# Designing an antibody Fv against endoribonuclease YbeY

The target is endoribonuclease YbeY from a Chloroflexota bacterium: MEINIVIAPKFARRISHKELRAAATRVLAAETPDVINSLSIVIVGDRAMKNYNRRFHQVNAPTDVLSFASPLHDEYLGDVIISYDTAKENARRAGWRVRDELELLITHGILHLLGYDDATPGAREAMWRRQAEILEQVSANSWS

The starting heavy chain (HC) and light chain (LC), each numbered sequentially, are: VH: EVQLVESGGGLVKPGGSLKLSCAASGFTVSDHGISWVRQTPEKRLEWVAMITPEEGETYYPDSVKGRFTISRDNAKNTLYLQMSSLRSEDTAMYYCARRGGKMGFKYWGQGTLVTVSS VL: DIQMTQSPASQSASLGESVTITCLASQTVNGDLAWYQQKPGKSPQLLIYAASVLLDGVPSRFSGSGSGTKFSFKISSLQAEDFVSYYCQQYWNVQTTFGGGTKLEIK

Modelled complex:
């Protein structure tokens, strides 16, 4: 699988490409273990995020992440665009590390690319359940 | 295995001070957000302090702010709760608790009892 | 602060019945809600996180649902060991808060 990481220069020293790639790889391994997929993770600030949100009109429960799926549903799944500024505020509010929040947003964004949605309460609950299961698998391995 | 062991509880008079310890093993205390949670005689659970990973920012509810101080000693892998100006309503079982990643408190100690009474 | 209102405060039931416990948040906690079991003389034990995800090893008769401000916890086919206390918790904010608890008693 090929995971393209694009980080806006002002955040480059704060974020590890390796950590972002690892988070995306874990989601793809859990959801499509036998399929070779590619996608992009793009880290931007709030100003750039506002421009993306206006231009693309993604279905997006939080304002901190947008997912743009490939319309052909080929090997390229699409783009996950994350605001670092919003991720940092979310982490501060909840008392988490920024890297923990980025992992959450990457997981959420990729599940959207894979066809999960949150349009109805039932769909949202199913998506949240899967999201938490994937994130707990990472946590369990780290602690065992 | 992750373990948390509290100590330092006891009987203290109103206005007194007490320092609780939470010895951690199986993980590094500076890598996780760790909290003190108390359970009153009425069985209510109340969060009373939290220290963040890495930078070690501290948070308190209004009920104990200015009277309680959470701290950690990374060399000893131990957390502390310094309590001062104790009141009868501070009587509780005090637990050290750690989050499990992106979830609530997965790990709890056994607790240490603090009784504030004349 | 986000207040958590848990109901009922106590509930009687028989073996094999089902019970539902509710938590209401004073403002949205999204899905960051946990449920705990506490046996007498023990610390609380996490059962459910993210509103609906069972921790490994938790029996499937326990379930959780909800989002935003209203959350439910259900025990199906009650067993003798289930007649203990239960608490909800929001962990949306660093200033985490718990529901008042529910004591489940056998008839």
């Amino acid at each position: 699988m090929e995971i393209n990481i694009v980080i806006a220069p002002k955040f480059a020293r704060r974020i590890s490409h390796k950590e972002l790639r690892a988070a995306a790889t874990r989601v793809l391994a859990a959801e499509t273990p036998d399929v070779i997929n590619s996608l992009s993770i793009v880290i931007v600030g709030d100003r750039a995020m506002k421009n993306y949100n206006r231009r693309f009109h993604q279905v997006n429960a939080p304002t901190d992440v947008l997912s743009f799926a490939s319309p052909l549903h080929d090997e390229y799944l699409g783009d996950v665009i994350i605001s670092y500024d919003t991720a940092k505020e979310n982490a501060r509010r909840a008392g988490w590390r920024v890297r923990d929040e980025l992992e959450l947003l990457i997981t959420h964004g990729i599940l959207h690319l894979l066809g999960y949605d949150d349009a109805t309460p039932g769909a949202r609950e199913a998506m949240w359940r899967r999201q938490a299961e994937i994130l707990e698998q990472v946590s369990a391995n780290s602690w065992s | 295995e992750v373990q948390l062991v509290e100590s330092g509880g006891g009987l203290v008079k109103p206005g007194g001070s007490l320092k609780l310890s939470c010895a951690a093993s199986g993980f590094t205390v500076s890598d996780h957000g760790i909290s003190w949670v108390r359970q009153t005689p009425e069985k209510r659970l109340e969060w009373v302090a939290m220290i963040t990973p890495e930078e070690g920012e501290t948070y308190y509810p209004d009920s104990v702010k200015g009277r309680f101080t959470i701290s950690r000693d990374n060399a000893k892998n131990t957390l502390y709760l310094q309590m001062s100006s104790l009141r009868s309503e501070d009587t509780a079982m005090y637990y050290c608790a750690r989050r499990g990643g992106k979830m609530g408190f997965k790990y709890w100690g056994q607790g240490t009892l603090v009784t504030v009474s004349s | 602060d986000i207040q958590m209102t848990q109901s009922p405060a106590s509930q009687s039931a028989s073996l094999g019945e089902s019970v539902t416990i509710t938590c209401l948040a004073s403002q949205t906690v999204n899905g960051d809600l946990a449920w705990y079991q506490q046996k007498p003389g023990k610390s609380p034990q996490l059962l459910i996180y993210a509103a609906s995800v069972l921790l490994d090893g938790v029996p499937s008769r326990f379930s959780g649902s909800g989002s935003g401000t209203k959350f439910s916890f259900k025990i199906s086919s009650l067993q003798a060991e289930d007649f203990v206390s239960y608490y909800c918790q929001q962990y949306w904010n660093v200033q985490t808060t718990f529901g008042g608890g529910t004591k489940l008693e056998i008839k």

All structures and binding effects described here are computed, not measured.

## The light-chain loops

The LC L55M mutant, in CDR-L2, is predicted to be tolerated. The leucine only grazes target E136, and the methionine finds no lasting partner. The binder shifts and HC Y107 gains a hydrogen bond to target E136, but with no net benefit the starting design remains the parent.

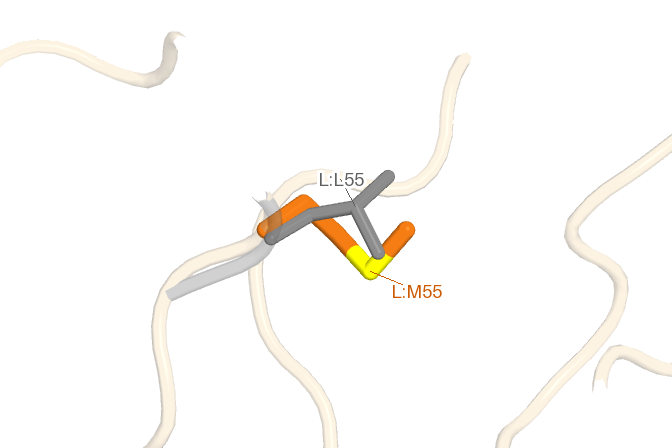
LC L55M is shown with the old binder laid onto the new pose, the old side chain gray and the new one orange; target residues, blue in these close-ups, are too distant to appear. In every panel, a dashed line is a polar contact in that particular model; only those that persist from model to model count as bonds in the text.

LC G31Y, in CDR-L1, is predicted to strengthen binding. Glycine hardly reaches target W128, whereas tyrosine lies against both W128 and R124. An aromatic ring suits the flat indole and guanidinium groups of these residues, which probably accounts for some of the gain. The pose also moves, adding a salt bridge from HC K102 to target E101 and a hydrogen bond from LC S52 to target E125. This mutant becomes the parent.

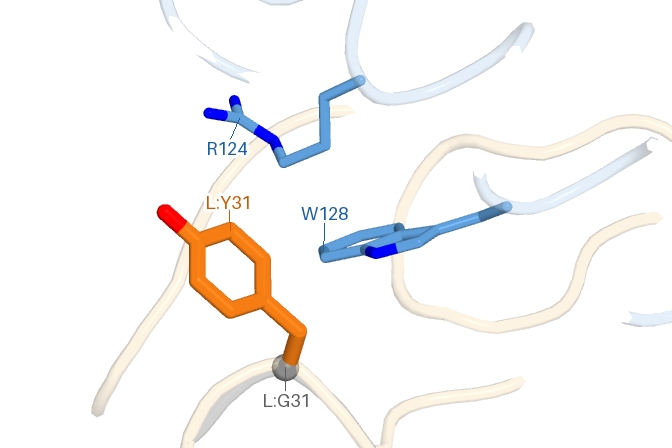
LC G31Y is shown beside target R124 and W128, with the old binder laid onto the new pose.

## The heavy-chain loops

With HC D31S in CDR-H1 and HC G101F in CDR-H3 introduced together, the modelled interface improves. The aspartate only brushes target R97 and S142, and the serine has no steady contact. At HC 101, glycine offers just a backbone hydrogen bond to target E136, while phenylalanine settles against target W96, D100, L104 and L135. Covering this largely nonpolar patch is a plausible source of the gain, although this mutant cannot separate the two changes. Both are carried forward.

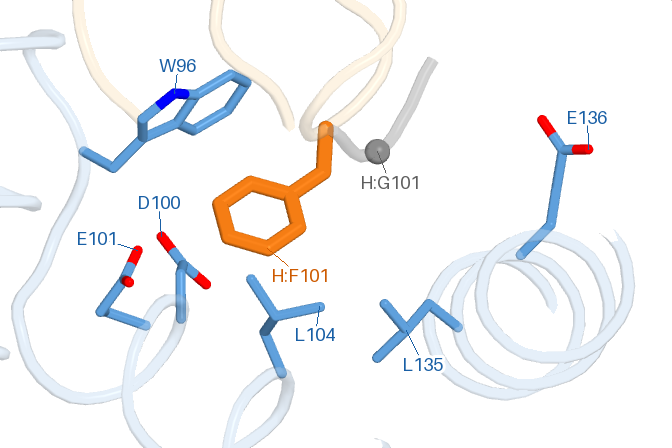
HC G101F is shown among target W96, D100, E101, L104, L135 and E136.

HC G100N, in CDR-H3, leaves predicted binding about the same. Glycine makes marginal contact with target W96, and asparagine merely skims W96 and E136. There seems to be room for a modest side chain, but little for it to do. The parent is kept.

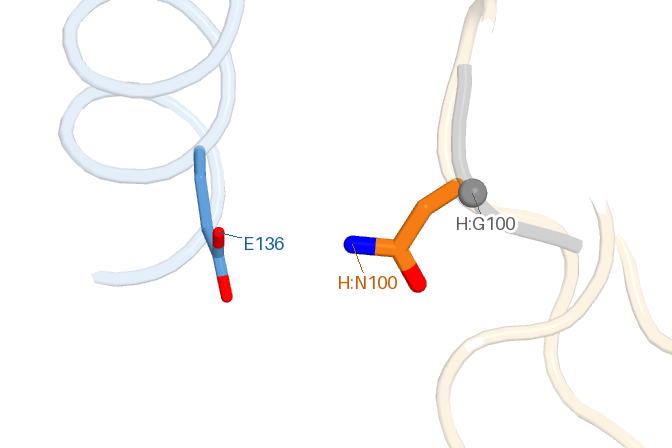
HC G100N is shown near target E136.

The HC R99P change, in the same loop, is predicted to be damaging. The arginine rests on target W96 and hydrogen-bonds to the backbone of target A94 and G95. Proline has no hydrogen-bond donor and keeps none of these contacts, which likely explains the loss. Arginine stays.

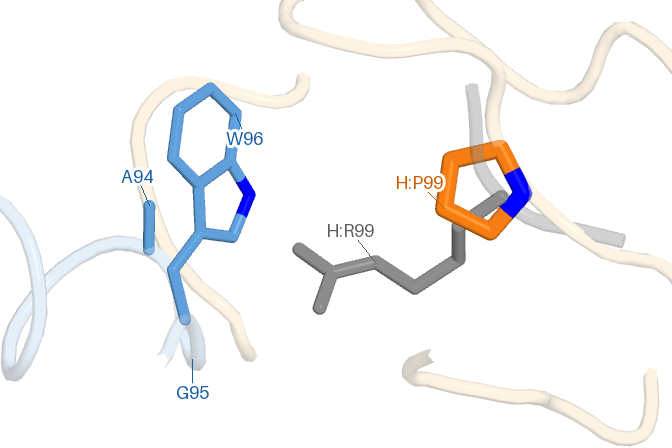
HC R99P is shown with target A94, G95 and W96.

Shortening HC E54 in CDR-H2, in the mutant E54D, has little effect on the modelled interface. Glutamate forms salt bridges with target R97 and R99, while aspartate reaches only R97. The bridge to target R99 therefore appears dispensable, though the parent retains its glutamate.

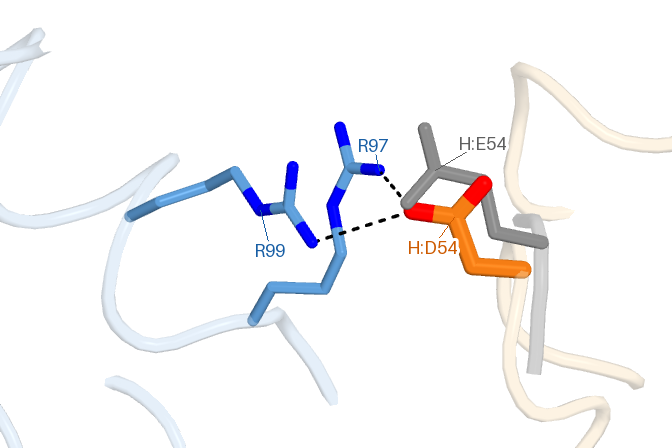
HC E54D is shown facing target R97 and R99.

The neighboring change, HC P53S, is predicted to be advantageous. Proline leans on target R97, whereas serine hydrogen-bonds to S144 at the target's C terminus. CDR-H1 also engages this tail: HC S31 contacts target S142, and the backbones of HC S31 and G33 pair with that of target W143. Replacing the rigid proline may let the tail settle against the heavy chain. This mutant is the new parent.

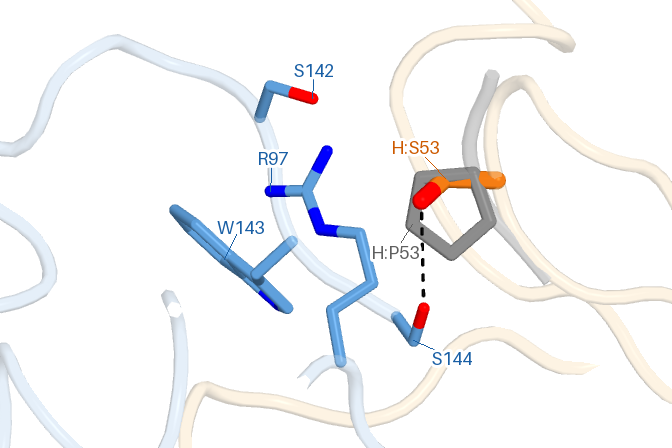
HC P53S is shown with target R97, S142, W143 and S144.

HC M103R, in CDR-H3, is predicted to weaken binding. Methionine only lightly touches target A132 and E136, and arginine adds a salt bridge to E136. However, HC S31 loses its hold on target S142 and W143, and HC H32 no longer lies against W143. New hydrogen bonds from HC R98 to target S144 apparently fail to compensate for this rearrangement of the tail. The change is dropped.

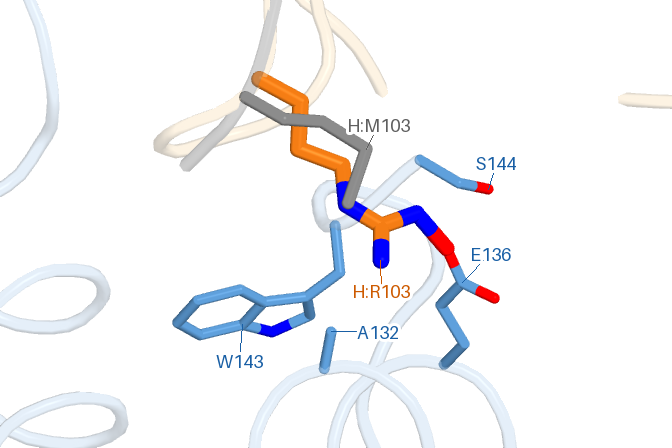
HC M103R is shown with target A132, E136, W143 and S144.

## CDR-L1 and the center of CDR-H3

Removing a hydroxyl through LC Y31F is predicted to be tolerated. Phenylalanine covers target R124 and W128 just as tyrosine does, suggesting that the ring is what matters here. The parent keeps tyrosine.

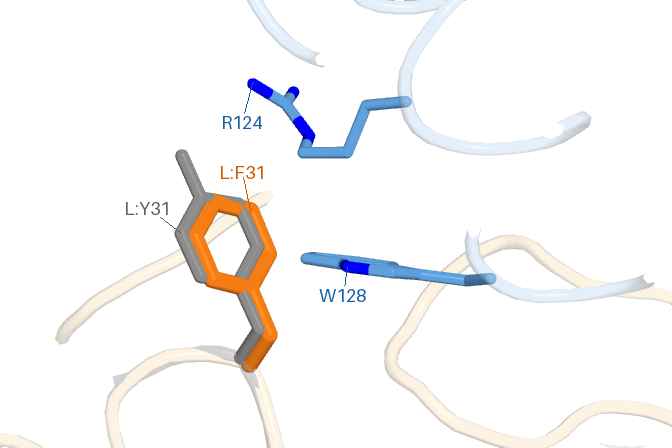
LC Y31F is shown against target R124 and W128.

When HC F101G restores the original glycine, the modelled interface deteriorates sharply. In the parent, the phenylalanine contacts target D100, L104, L135, E136 and W143, and its backbone hydrogen-bonds to E136. Glycine manages only a faint contact with target W96, and the backbone pairing of HC S31 and G33 with target W143 disappears. This single reversion isolates the phenylalanine's value: it appears both to fill the patch between the target's helices and to support the tail. Phenylalanine is retained.

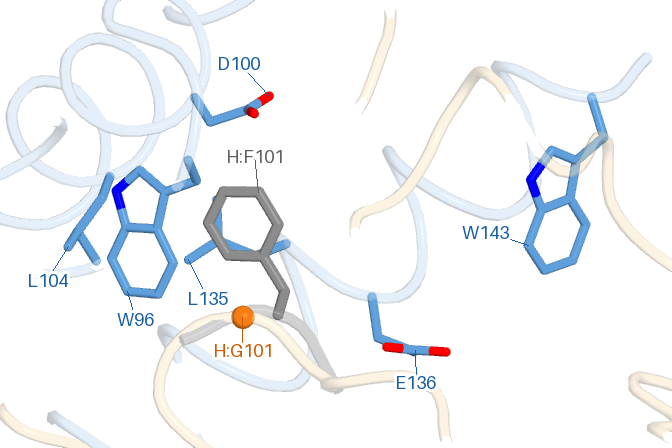
HC F101G is shown among target W96, D100, L104, L135, E136 and W143.

HC R99K is predicted to weaken binding greatly. The parent's arginine hydrogen-bonds to the backbone of target A94, G95 and S144. Lysine still lies along target W96 but keeps only the bond to A94, and CDR-H1 loses its backbone pairing with target W143. Positive charge alone is evidently insufficient. Together with the proline mutant, this suggests a need for the broad guanidinium group, which can reach several carbonyls at once. The parent is unchanged.

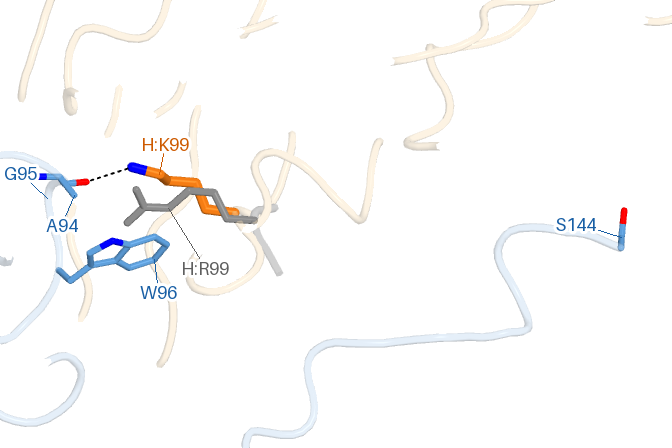
HC R99K is shown with target A94, G95, W96 and S144.

For HC G100W, the predicted effect is damaging. Glycine sits at the fringe of target W96, E136 and W143, while tryptophan presses against target A132 and hydrogen-bonds to E136. Despite these additions, HC S31 and G33 let go of the tail. Since asparagine is tolerated in an earlier parent, bulk is the likely problem. Glycine stays.

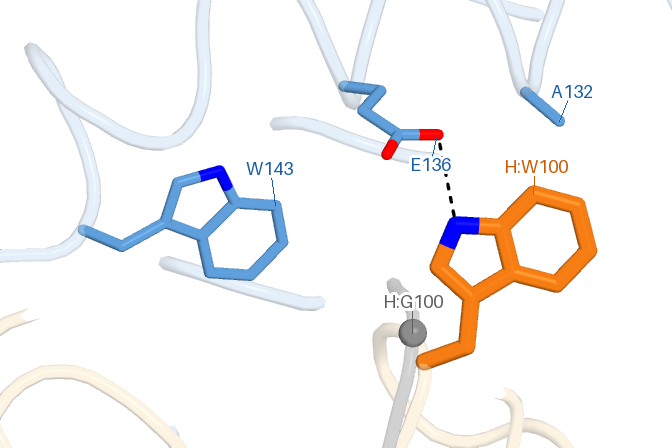
HC G100W is shown near target A132, E136 and W143.

## CDR-H1, CDR-H2 and CDR-L3

The modelled interface deteriorates with HC G33S, in CDR-H1. The glycine's backbone hydrogen bond to target W143 gives way to a glancing contact between serine and target G95. HC S31 also releases the tail, and HC R99 loses its bond to target S144. Even a small side chain may prevent the close approach that backbone pairing requires, and the change is not adopted.

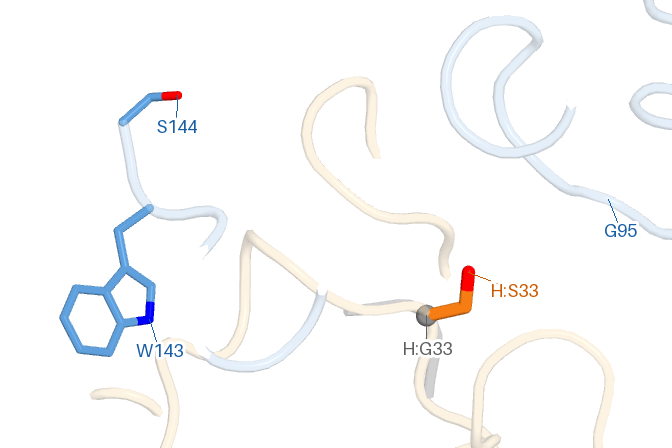
HC G33S is shown with target G95, W143 and S144.

HC S53T, in CDR-H2, is predicted to be neutral. Threonine lacks the serine's hydrogen bond to target S144 and only grazes target R97, W143 and S144. That bond alone is thus unlikely to explain the earlier gain from HC P53S, which may owe more to removing proline. Serine remains in the parent.

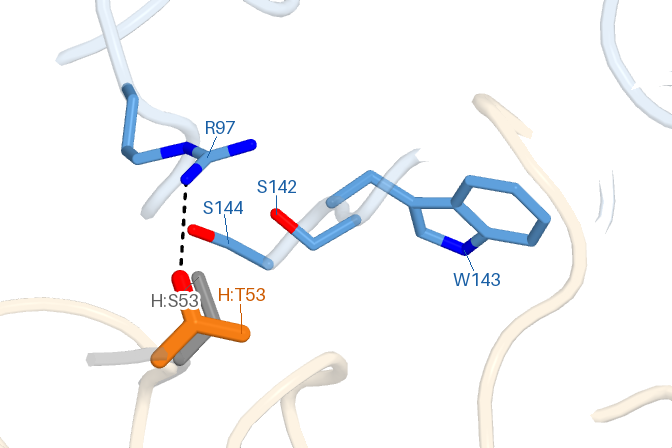
HC S53T is shown with target R97, S142, W143 and S144.

In CDR-L3, the LC N93Y mutant is predicted to be tolerated. Asparagine makes slight contact with target R93 and A94, while tyrosine rests against R93. The contacts do not explain why this extra packing brings no benefit. The parent is kept.

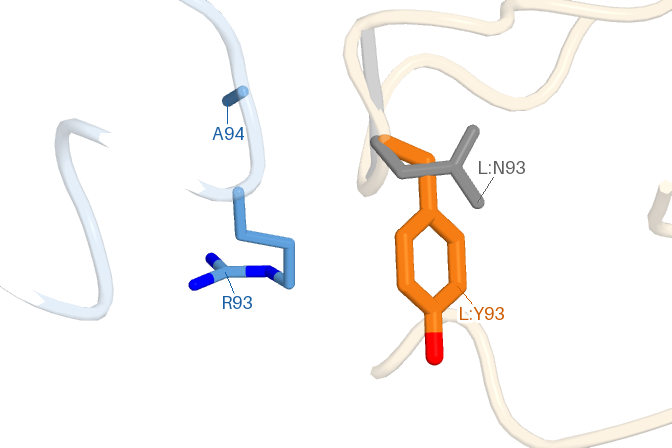
LC N93Y is shown beside target R93 and A94.

## What the target wants from a binder

The best design combines LC G31Y with HC D31S, P53S and G101F. It has a confidently modelled interface and is predicted to bind far better than the starting design.

Its sequence is: VH: EVQLVESGGGLVKPGGSLKLSCAASGFTVSSHGISWVRQTPEKRLEWVAMITSEEGETYYPDSVKGRFTISRDNAKNTLYLQMSSLRSEDTAMYYCARRGFKMGFKYWGQGTLVTVSS VL: DIQMTQSPASQSASLGESVTITCLASQTVNYDLAWYQQKPGKSPQLLIYAASVLLDGVPSRFSGSGSGTKFSFKISSLQAEDFVSYYCQQYWNVQTTFGGGTKLEIK

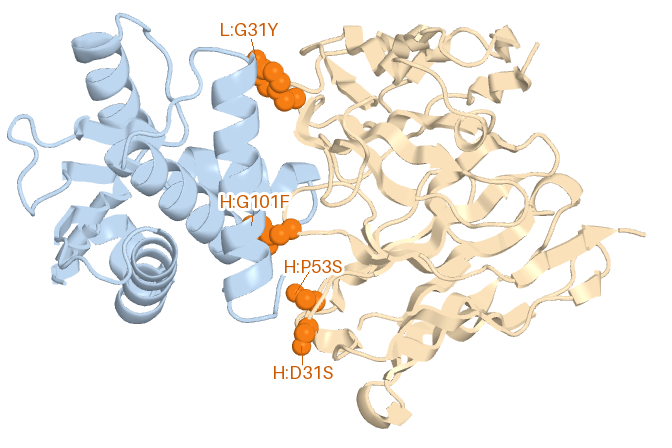
The whole final complex is shown with the target pale blue, the binder pale orange and the side chains that differ from the start as orange spheres.

The predictions favor aromatic rings at two sites: phenylalanine at HC 101, against target L104, L135 and W143, and tyrosine or phenylalanine at LC 31, against target R124 and W128. They also favor arginine at HC 99, whose hydrogen bonds link the target's A94–G95 segment to its C terminus.

Along the target's S142–S144 tail, the models prefer glycine at HC 33 and serine or threonine at HC 53. Either acidic residue serves at HC 54, opposite target R97, while LC 55 and LC 93 accept the changes tried without benefit.

The predictions disfavor stripping the ring from HC 101, replacing HC R99 with lysine or proline, and placing serine at HC 33, tryptophan at HC 100 or arginine at HC 103. In these models, a new local contact does not repay the loss of backbone pairing between CDR-H1 and target W143.